# Side-chain replacements in a minibinder against a tRNA-specific adenosine deaminase

The target was a tRNA-specific adenosine deaminase from the PVC group.

Target sequence: MNLPNHEHFMDLALREADRAASAGEVPAGCIIINTAPHRDMPVGAVIGRAHNQTELLKDPTAHAEILAITQAASALGDWRLTDTILYVTKEPCPMCAGGIILGRIPTVVYGVPDPKRGGALSVFNILDHPNLNHRCEVITGVMEQQCRDILQSFFRERRTKHTPNPDGNQQTDTRNQND

Starting minibinder sequence: MKKVEEHFEKRLKELKEKFKGRGVDLSAEITQQYNRHKKAIIATVYIDYAYLNKKGEDGFRVVDFDFPESEEEKGLKLIDKGFDKITKRLEKEL

A model of the two together, with the target as the first chain:
Amino acid sequence: MNLPNHEHFMDLALREADRAASAGEVPAGCIIINTAPHRDMPVGAVIGRAHNQTELLKDPTAHAEILAITQAASALGDWRLTDTILYVTKEPCPMCAGGIILGRIPTVVYGVPDPKRGGALSVFNILDHPNLNHRCEVITGVMEQQCRDILQSFFRERRTKHTPNPDGNQQTDTRNQND
Amino acid sequence: MKKVEEHFEKRLKELKEKFKGRGVDLSAEITQQYNRHKKAIIATVYIDYAYLNKKGEDGFRVVDFDFPESEEEKGLKLIDKGFDKITKRLEKEL
């Protein structure tokens, strides 16, 4: 069985992240695909496609991953997402990492680490924790620079709008605050 | 958006019929979301297609685009451009 092209699906996740940024949301995007045929869906069908919507929905849990998981479960008719890959532009936070574990998702691909809130590696190791009843294969660094750039651009723009200092002490180390 | 949706379904049906039995998998949807910065409902069209090319290699592609819901004529033009692009790709790859 051939594995999907991870860069293709991360590019789709980046398109979702761009849509989030356009709407003033933190630019996180998530794609979920199936890895086994299901009804009329071939391997590689996109069954979850979402971006961050915490501002739109007034919901602190409306992260790209949570929304995509809900969509994928609906598409498959099952909460167990055992034949899937989840692609997300930014390392899942602890909440989303927990949701991935609960959904039994076997493979997670993310682009850029989240040193402040990362639940996969940076702060916690929820996706591959030995004492949980499910562990994920985690693939990191896919399209990392592009995933980093969209976050850095978004937070740089917000600092500029709140702090009118166009050539001052702007820093690029600020990460996504909502996932 | 009724006019856009009807045209979208027409073009989707035509594309499916044109490549029926050629190993093409098509999935398409239109979503709508309020964009608070543009103060408008933005429609997004996704056309996912998968195929096996002449060399037996898998192709996975998405044509997607956005337009304000209030701009139906723009939506109609983008839909035609998107389906034409898919048709050209499949004629070349299959």

All structures were computer-generated models, and the effects on binding were predicted from them rather than measured.

## 1. Mutant D58L

Binder Asp58, in the third strand, only grazed target Asn2. Replacing it with leucine gave a large predicted loss, and the starting design remained the running best. The mutant could not be placed reliably on the target, a result that so marginal a contact did not explain.

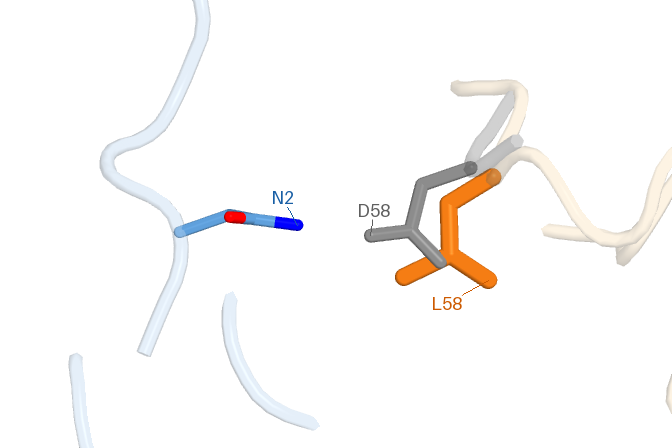
D58L near target Asn2, laid onto the earlier design's pose, with the old side chain gray, the new one orange and target residues blue. These views use one predicted model apiece and draw its polar contacts as dashes; the text counts only contacts that most of the models share.

## 2. Mutant D25M, E29A

In the binder's first strand, Asp25 rested against target Pro42, and Glu29 formed a salt bridge with target Arg49. The double mutant ranked far lower and was dropped. No dependable binding mode emerged. Alanine cannot form a salt bridge, and methionine may have fitted poorly beside the proline, but neither replacement was tested alone.

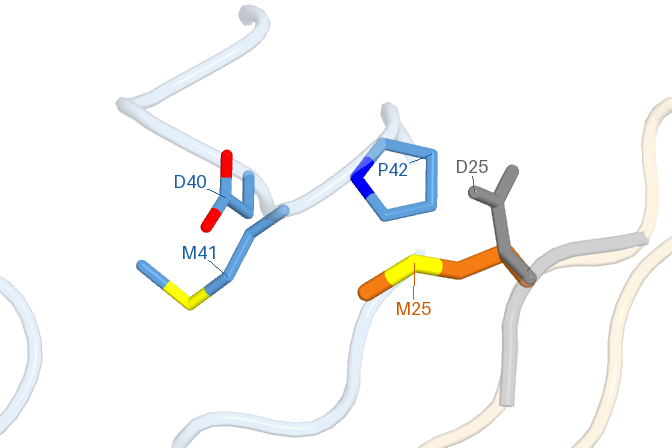
D25M on the earlier design's pose, with target Asp40, Met41 and Pro42.

## 3. Mutant H37V

His37, in a binder loop, lay against target Ala23 and Gly24. Valine was predicted to be beneficial, and H37V entered the running best.

Val37 kept only the Ala23 contact. Nearby, binder Tyr34 gained packing against target Leu56, while binder Asn35 lost a hydrogen bond to target Ser22. A compact nonpolar side chain may have suited the alanine's methyl group better and let the neighboring strand settle differently.

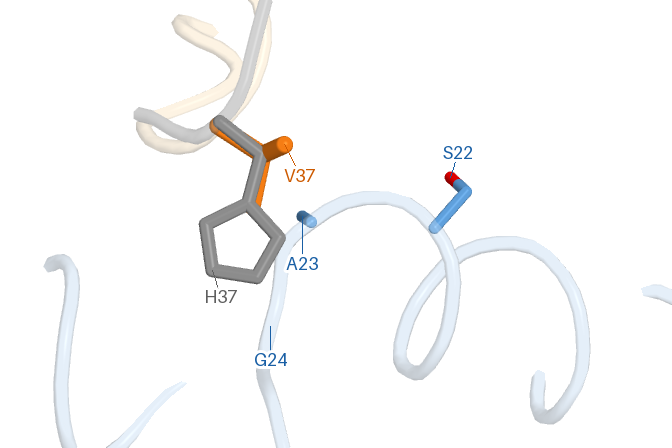
H37V with target Ser22, Ala23 and Gly24.

## 4. Mutant L52I, F60A

Binder Leu52, in the second strand, brushed target Met1, while Phe60, in the third, leaned on target His8. This mutant was expected to be a much weaker binder than the running best and was set aside. Its position on the target was uncertain. Removing the aromatic ring seemed the likelier cause, although the isoleucine could also have contributed.

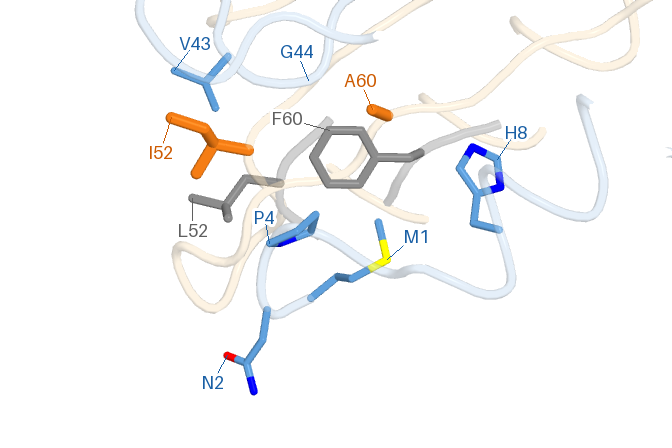
F60A and L52I with target Met1, His8, Val43 and Gly44 among the residues drawn.

## 5. Mutant R36K

From the binder loop, Arg36 hydrogen-bonded to the backbone of target Ala23 and Gly24 and lay against target Glu55 and Leu56. Lysine was far inferior by the score, so arginine stayed.

The modelling found no convincing complex. Since lysine preserved the positive charge, charge alone was apparently insufficient. Arginine's flat guanidinium group can donate hydrogen bonds to neighboring backbone carbonyls in a geometry that lysine's single amine cannot easily copy.

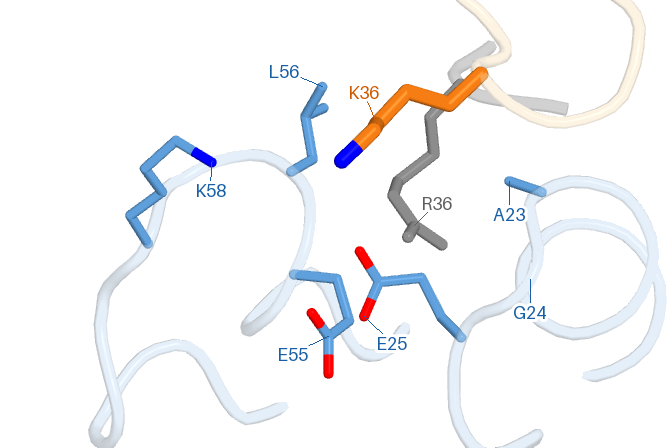
R36K with target Ala23, Gly24, Glu25, Glu55, Leu56 and Lys58.

## 6. Mutant R36I

Isoleucine was next to replace binder Arg36, with its hydrogen bonds to the backbone of target Ala23 and Gly24. The predicted loss was large, and the running best stood. No reliable arrangement of the two chains was found. A short, branched hydrocarbon offers no side-chain donors, which again pointed to a need for arginine's reach and hydrogen bonding.

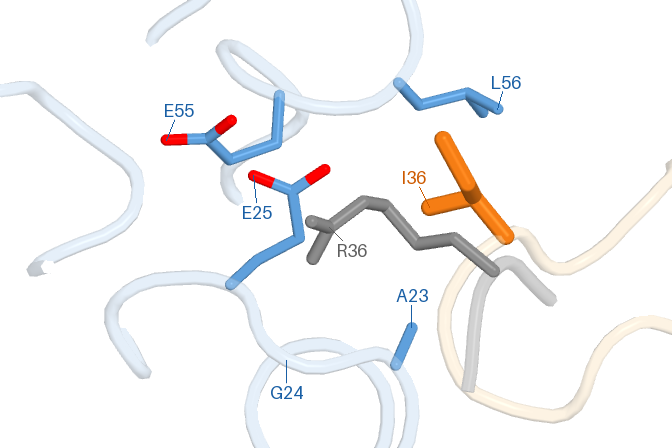
R36I on the earlier design's pose, with target Ala23, Gly24, Glu25, Glu55 and Leu56.

## 7. Mutant Q33D, R36E

Binder Gln33, in the first strand, hydrogen-bonded to target His51 and Gln53 and touched Leu56, while binder Arg36 held the target backbone at Ala23 and Gly24. Making both acidic was predicted to be strongly deleterious, and neither replacement was kept.

The mutant had no trustworthy pose. Glutamate lacks arginine's donors and may have been repelled by target Glu55, and aspartate may have been too short to reach glutamine's partners. Their shares of the loss could not be separated.

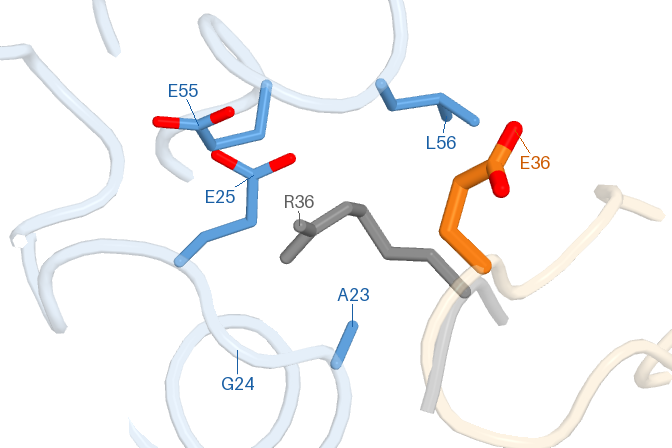
R36E on the earlier design's pose, with target Ala23, Gly24, Glu25, Glu55 and Leu56.

## 8. Mutant D58S, D66E

In the binder's third strand, Asp58 skimmed target Met1 and Asn2, and Asp66 formed a salt bridge with target Arg19. The pair ranked far below the running best and was discarded. Its interface could not be modelled with confidence. Glutamate kept the charge, but its extra methylene might have misaligned the salt bridge. An effect of the serine was also possible.

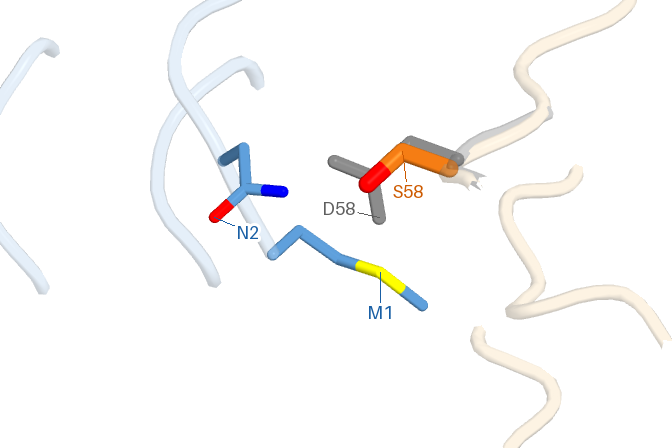
D58S on the earlier design's pose, with target Met1 and Asn2.

## 9. Mutant Y51E

Tyr51, in the binder's second strand, made only glancing contact with target Met1. With glutamate there, a much weaker binder was expected, so tyrosine was retained. The model gave no credible placement. The old contact did little to explain this, though exchanging a strand-favoring aromatic residue for a charged one may have unsettled the binder's own fold.

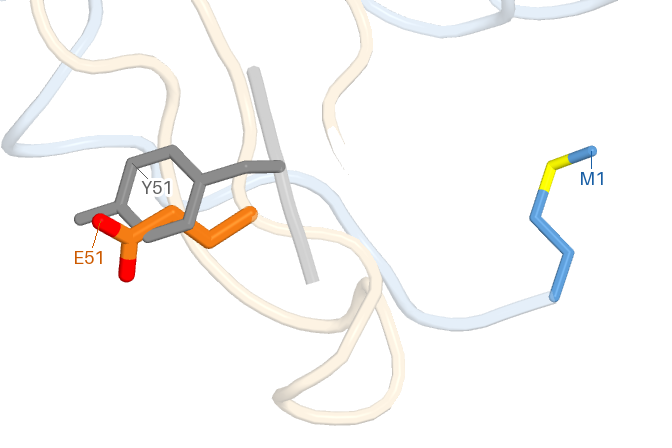
Y51E with target Met1.

## 10. Mutant D25G, D58L

Binder Asp25 sat against target Pro42, and binder Asp58 lay at the fringe of target Met1 and Asn2. Together the replacements produced a large predicted gain, and both joined H37V in the running best.

Neither new residue touched the target consistently, but contacts shifted along the third strand. Binder Phe60 gained packing against target Phe9, and binder Val62 and Asp64 against target Arg15, although Val62 lost a backbone hydrogen bond to that arginine. The benefit therefore looked indirect. D58L alone had ranked far lower in the starting design, so its effect may have depended on Gly25 or Val37, and neither new replacement could take sole credit.

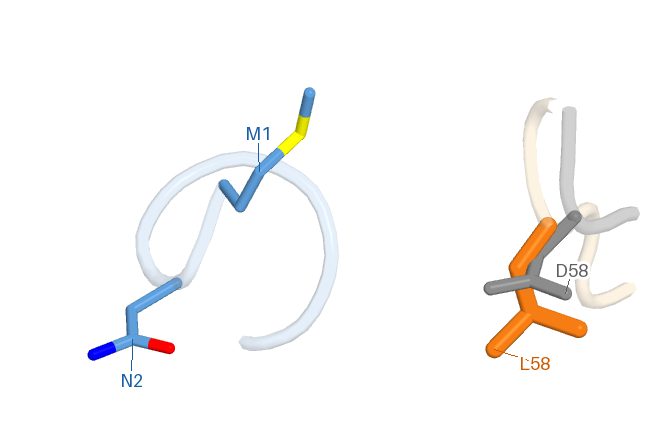
D58L with target Met1 and Asn2.

## 11. Mutant F60L, R61K

Binder Phe60 now contacted target Asn5, His8, Phe9 and Gly44 and made a backbone hydrogen bond to His8, which binder Arg61 just reached. The replacements were predicted to be roughly neutral and were not carried forward.

Leu60 kept the hydrogen bond and the packing against His8 and Phe9, and Lys61 remained peripheral. A sizeable hydrophobic side chain thus seemed enough at position 60, even without a ring.

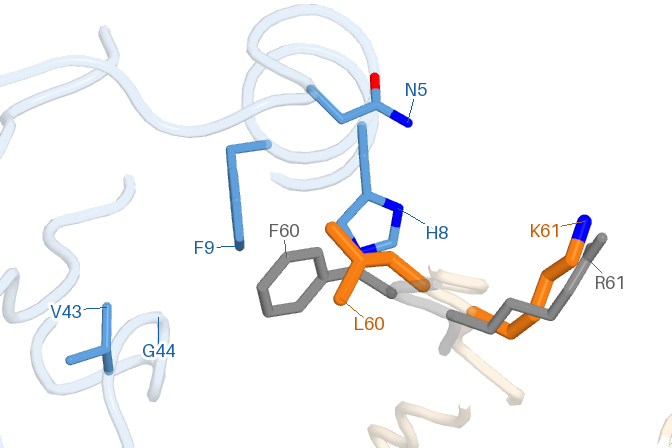
F60L and R61K with target Asn5, His8, Phe9, Val43 and Gly44.

## 12. Mutant F60R, R61E

The same binder residues were replaced again: Phe60, on the patch around target His8 and Phe9, and Arg61, at its edge. This mutant ranked far lower, leaving the running best unchanged. No well-defined complex was obtained. A charged group probably suited that aromatic patch poorly, though the charge reversal at position 61 may have mattered too.

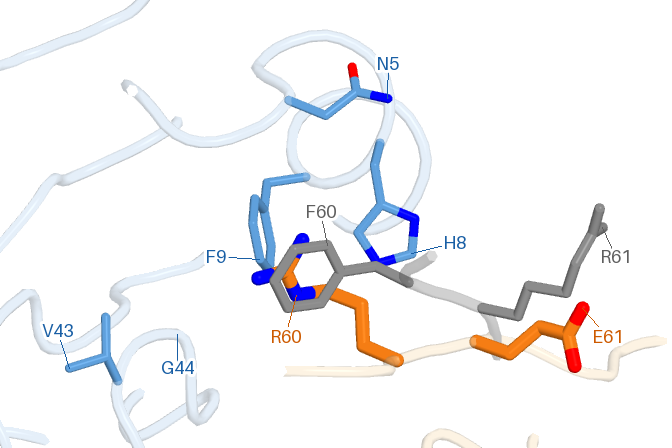
F60R and R61E with target Asn5, His8, Phe9, Val43 and Gly44.

## 13. Mutant G82A

Gly82, in the binder's second helix, had no lasting contact with the target. Alanine was predicted to be strongly deleterious and was not adopted.

Ala82 made no steady contact either, but binder Val62 lost its packing against target Arg15. Alanine usually favors helices, so perhaps its methyl group crowded the binder's interior and shifted the sheet. The contacts alone did not establish a cause.

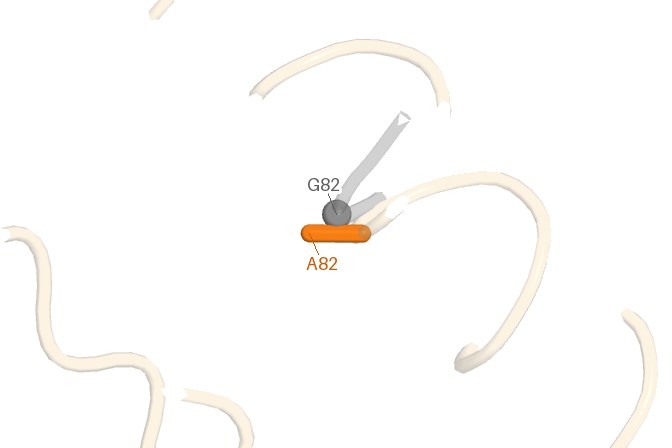
G82A, with no target residue close enough to be drawn.

## 14. Mutant G25D, G59I

Neither binder Gly25, in the first strand, nor Gly59, in the third, engaged the target steadily. The mutant was superior by the score and became the running best, with both replacements kept.

The restored Asp25 again met target Pro42, whereas Ile59 found no regular partner on the target. A beta-branched residue in place of glycine may have stiffened the strand beside binder Phe60, but the gain could have come from either position or both.

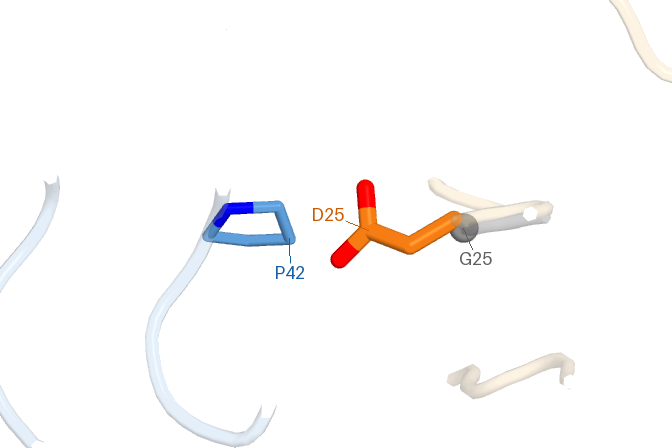
G25D with target Pro42.

## 15. Mutant Y46W, R61Y

Binder Tyr46, in the second strand, hydrogen-bonded to target Glu16 and lay against both Glu16 and Arg49. Binder Arg61 only grazed target His8. A large predicted loss followed, and the running best was retained.

Trp46 still contacted Arg49 but lost both interactions with Glu16, while Tyr61 stayed at the margin of His8. Losing the hydroxyl that reached the target's carboxylate was a plausible cause, although Y46W was not tested alone.

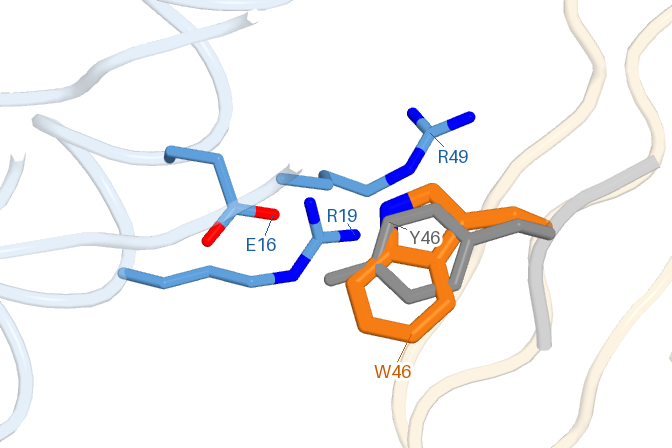
Y46W with target Glu16, Arg19 and Arg49.

## 16. Mutant Y46I, F65S

Binder Tyr46, which spanned target Glu16 and Arg49, was replaced along with Phe65, a third-strand residue in faint contact with target Arg19. The result was far inferior by the score and was not kept.

Like tryptophan, Ile46 retained only Arg49, and Ser65 had no persistent target contact. The repeated loss of Glu16 supported a role for tyrosine's hydrogen bond, though removing Phe65 might also have loosened the binder's core.

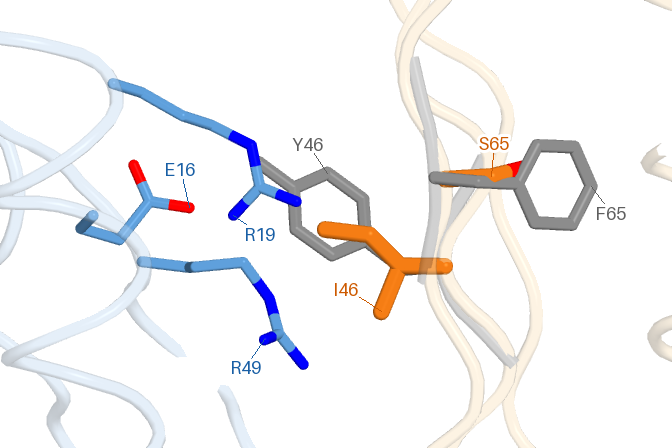
Y46I and F65S with target Glu16, Arg19 and Arg49.

## 17. Mutant R36E, R61V

Binder Arg36 still bonded to the backbone of target Ala23 and Gly24 and rested on Glu55 and Leu56, while binder Arg61 brushed target His8. This mutant was expected to be a far weaker binder and was dropped. It could not be positioned with any certainty. Valine's part was unresolved, but the result matched every other mutant that removed Arg36.

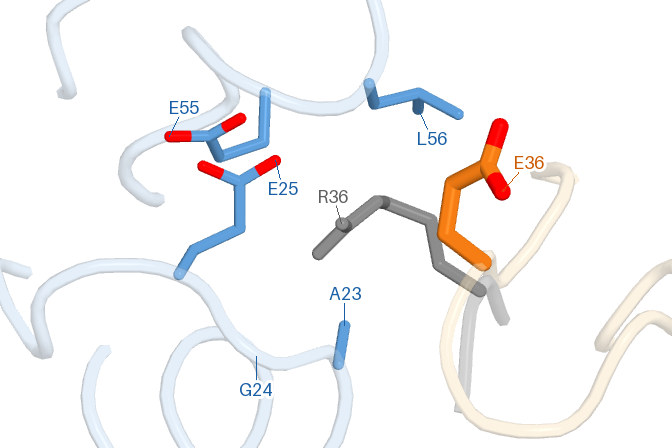
R36E with target Ala23, Gly24, Glu25, Glu55 and Leu56.

## The overall best and what the predictions favored

Mutant 14 was the overall best. It carried H37V, D58L and G59I, ranked far higher than the starting design and had a confidently predicted interface.

Final sequence: MKKVEEHFEKRLKELKEKFKGRGVDLSAEITQQYNRVKKAIIATVYIDYAYLNKKGELIFRVVDFDFPESEEEKGLKLIDKGFDKITKRLEKEL

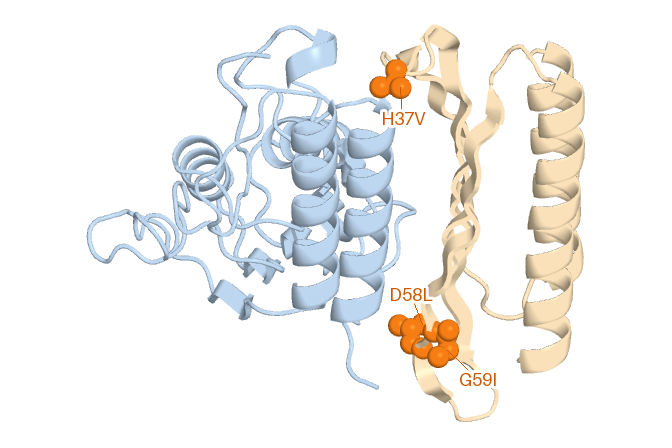
The whole final complex, with the target pale blue, the binder pale orange and the side chains that differ from the start as orange spheres.

Around target Ala23, Gly24 and Leu56, the predictions favored arginine at binder position 36 to hydrogen-bond to the backbone, and even lysine was no substitute. Compact, nonpolar Val37 was preferred to histidine. Binder Gln33 and Asn35 added hydrogen bonds, the former to target His51 and Gln53 and the latter to the Ser22 backbone, while binder Tyr34 covered target Leu56.

Across the target's charged surface, the best model paired binder Asp48 with target Arg49, binder Asp64 with target Arg15 and Arg19, and binder Asp66 with target Arg19. Tyrosine appeared preferable at binder position 46, where it could hydrogen-bond to target Glu16. Along the target helix, the favored designs had a large hydrophobic residue at binder position 60, phenylalanine or leucine, against His8 and Phe9, with binder Val62 against Leu12 and Arg15.

The predictions argued against replacing binder Arg36, putting glutamate at position 51 or enlarging Gly82 to alanine. Less directly, the double mutants warned against a small or charged residue at position 60 and against losing Tyr46. Leu58 and Ile59 belonged to the top-ranked combination despite making no steady target contact, so such peripheral positions were best judged together with the rest of the sequence.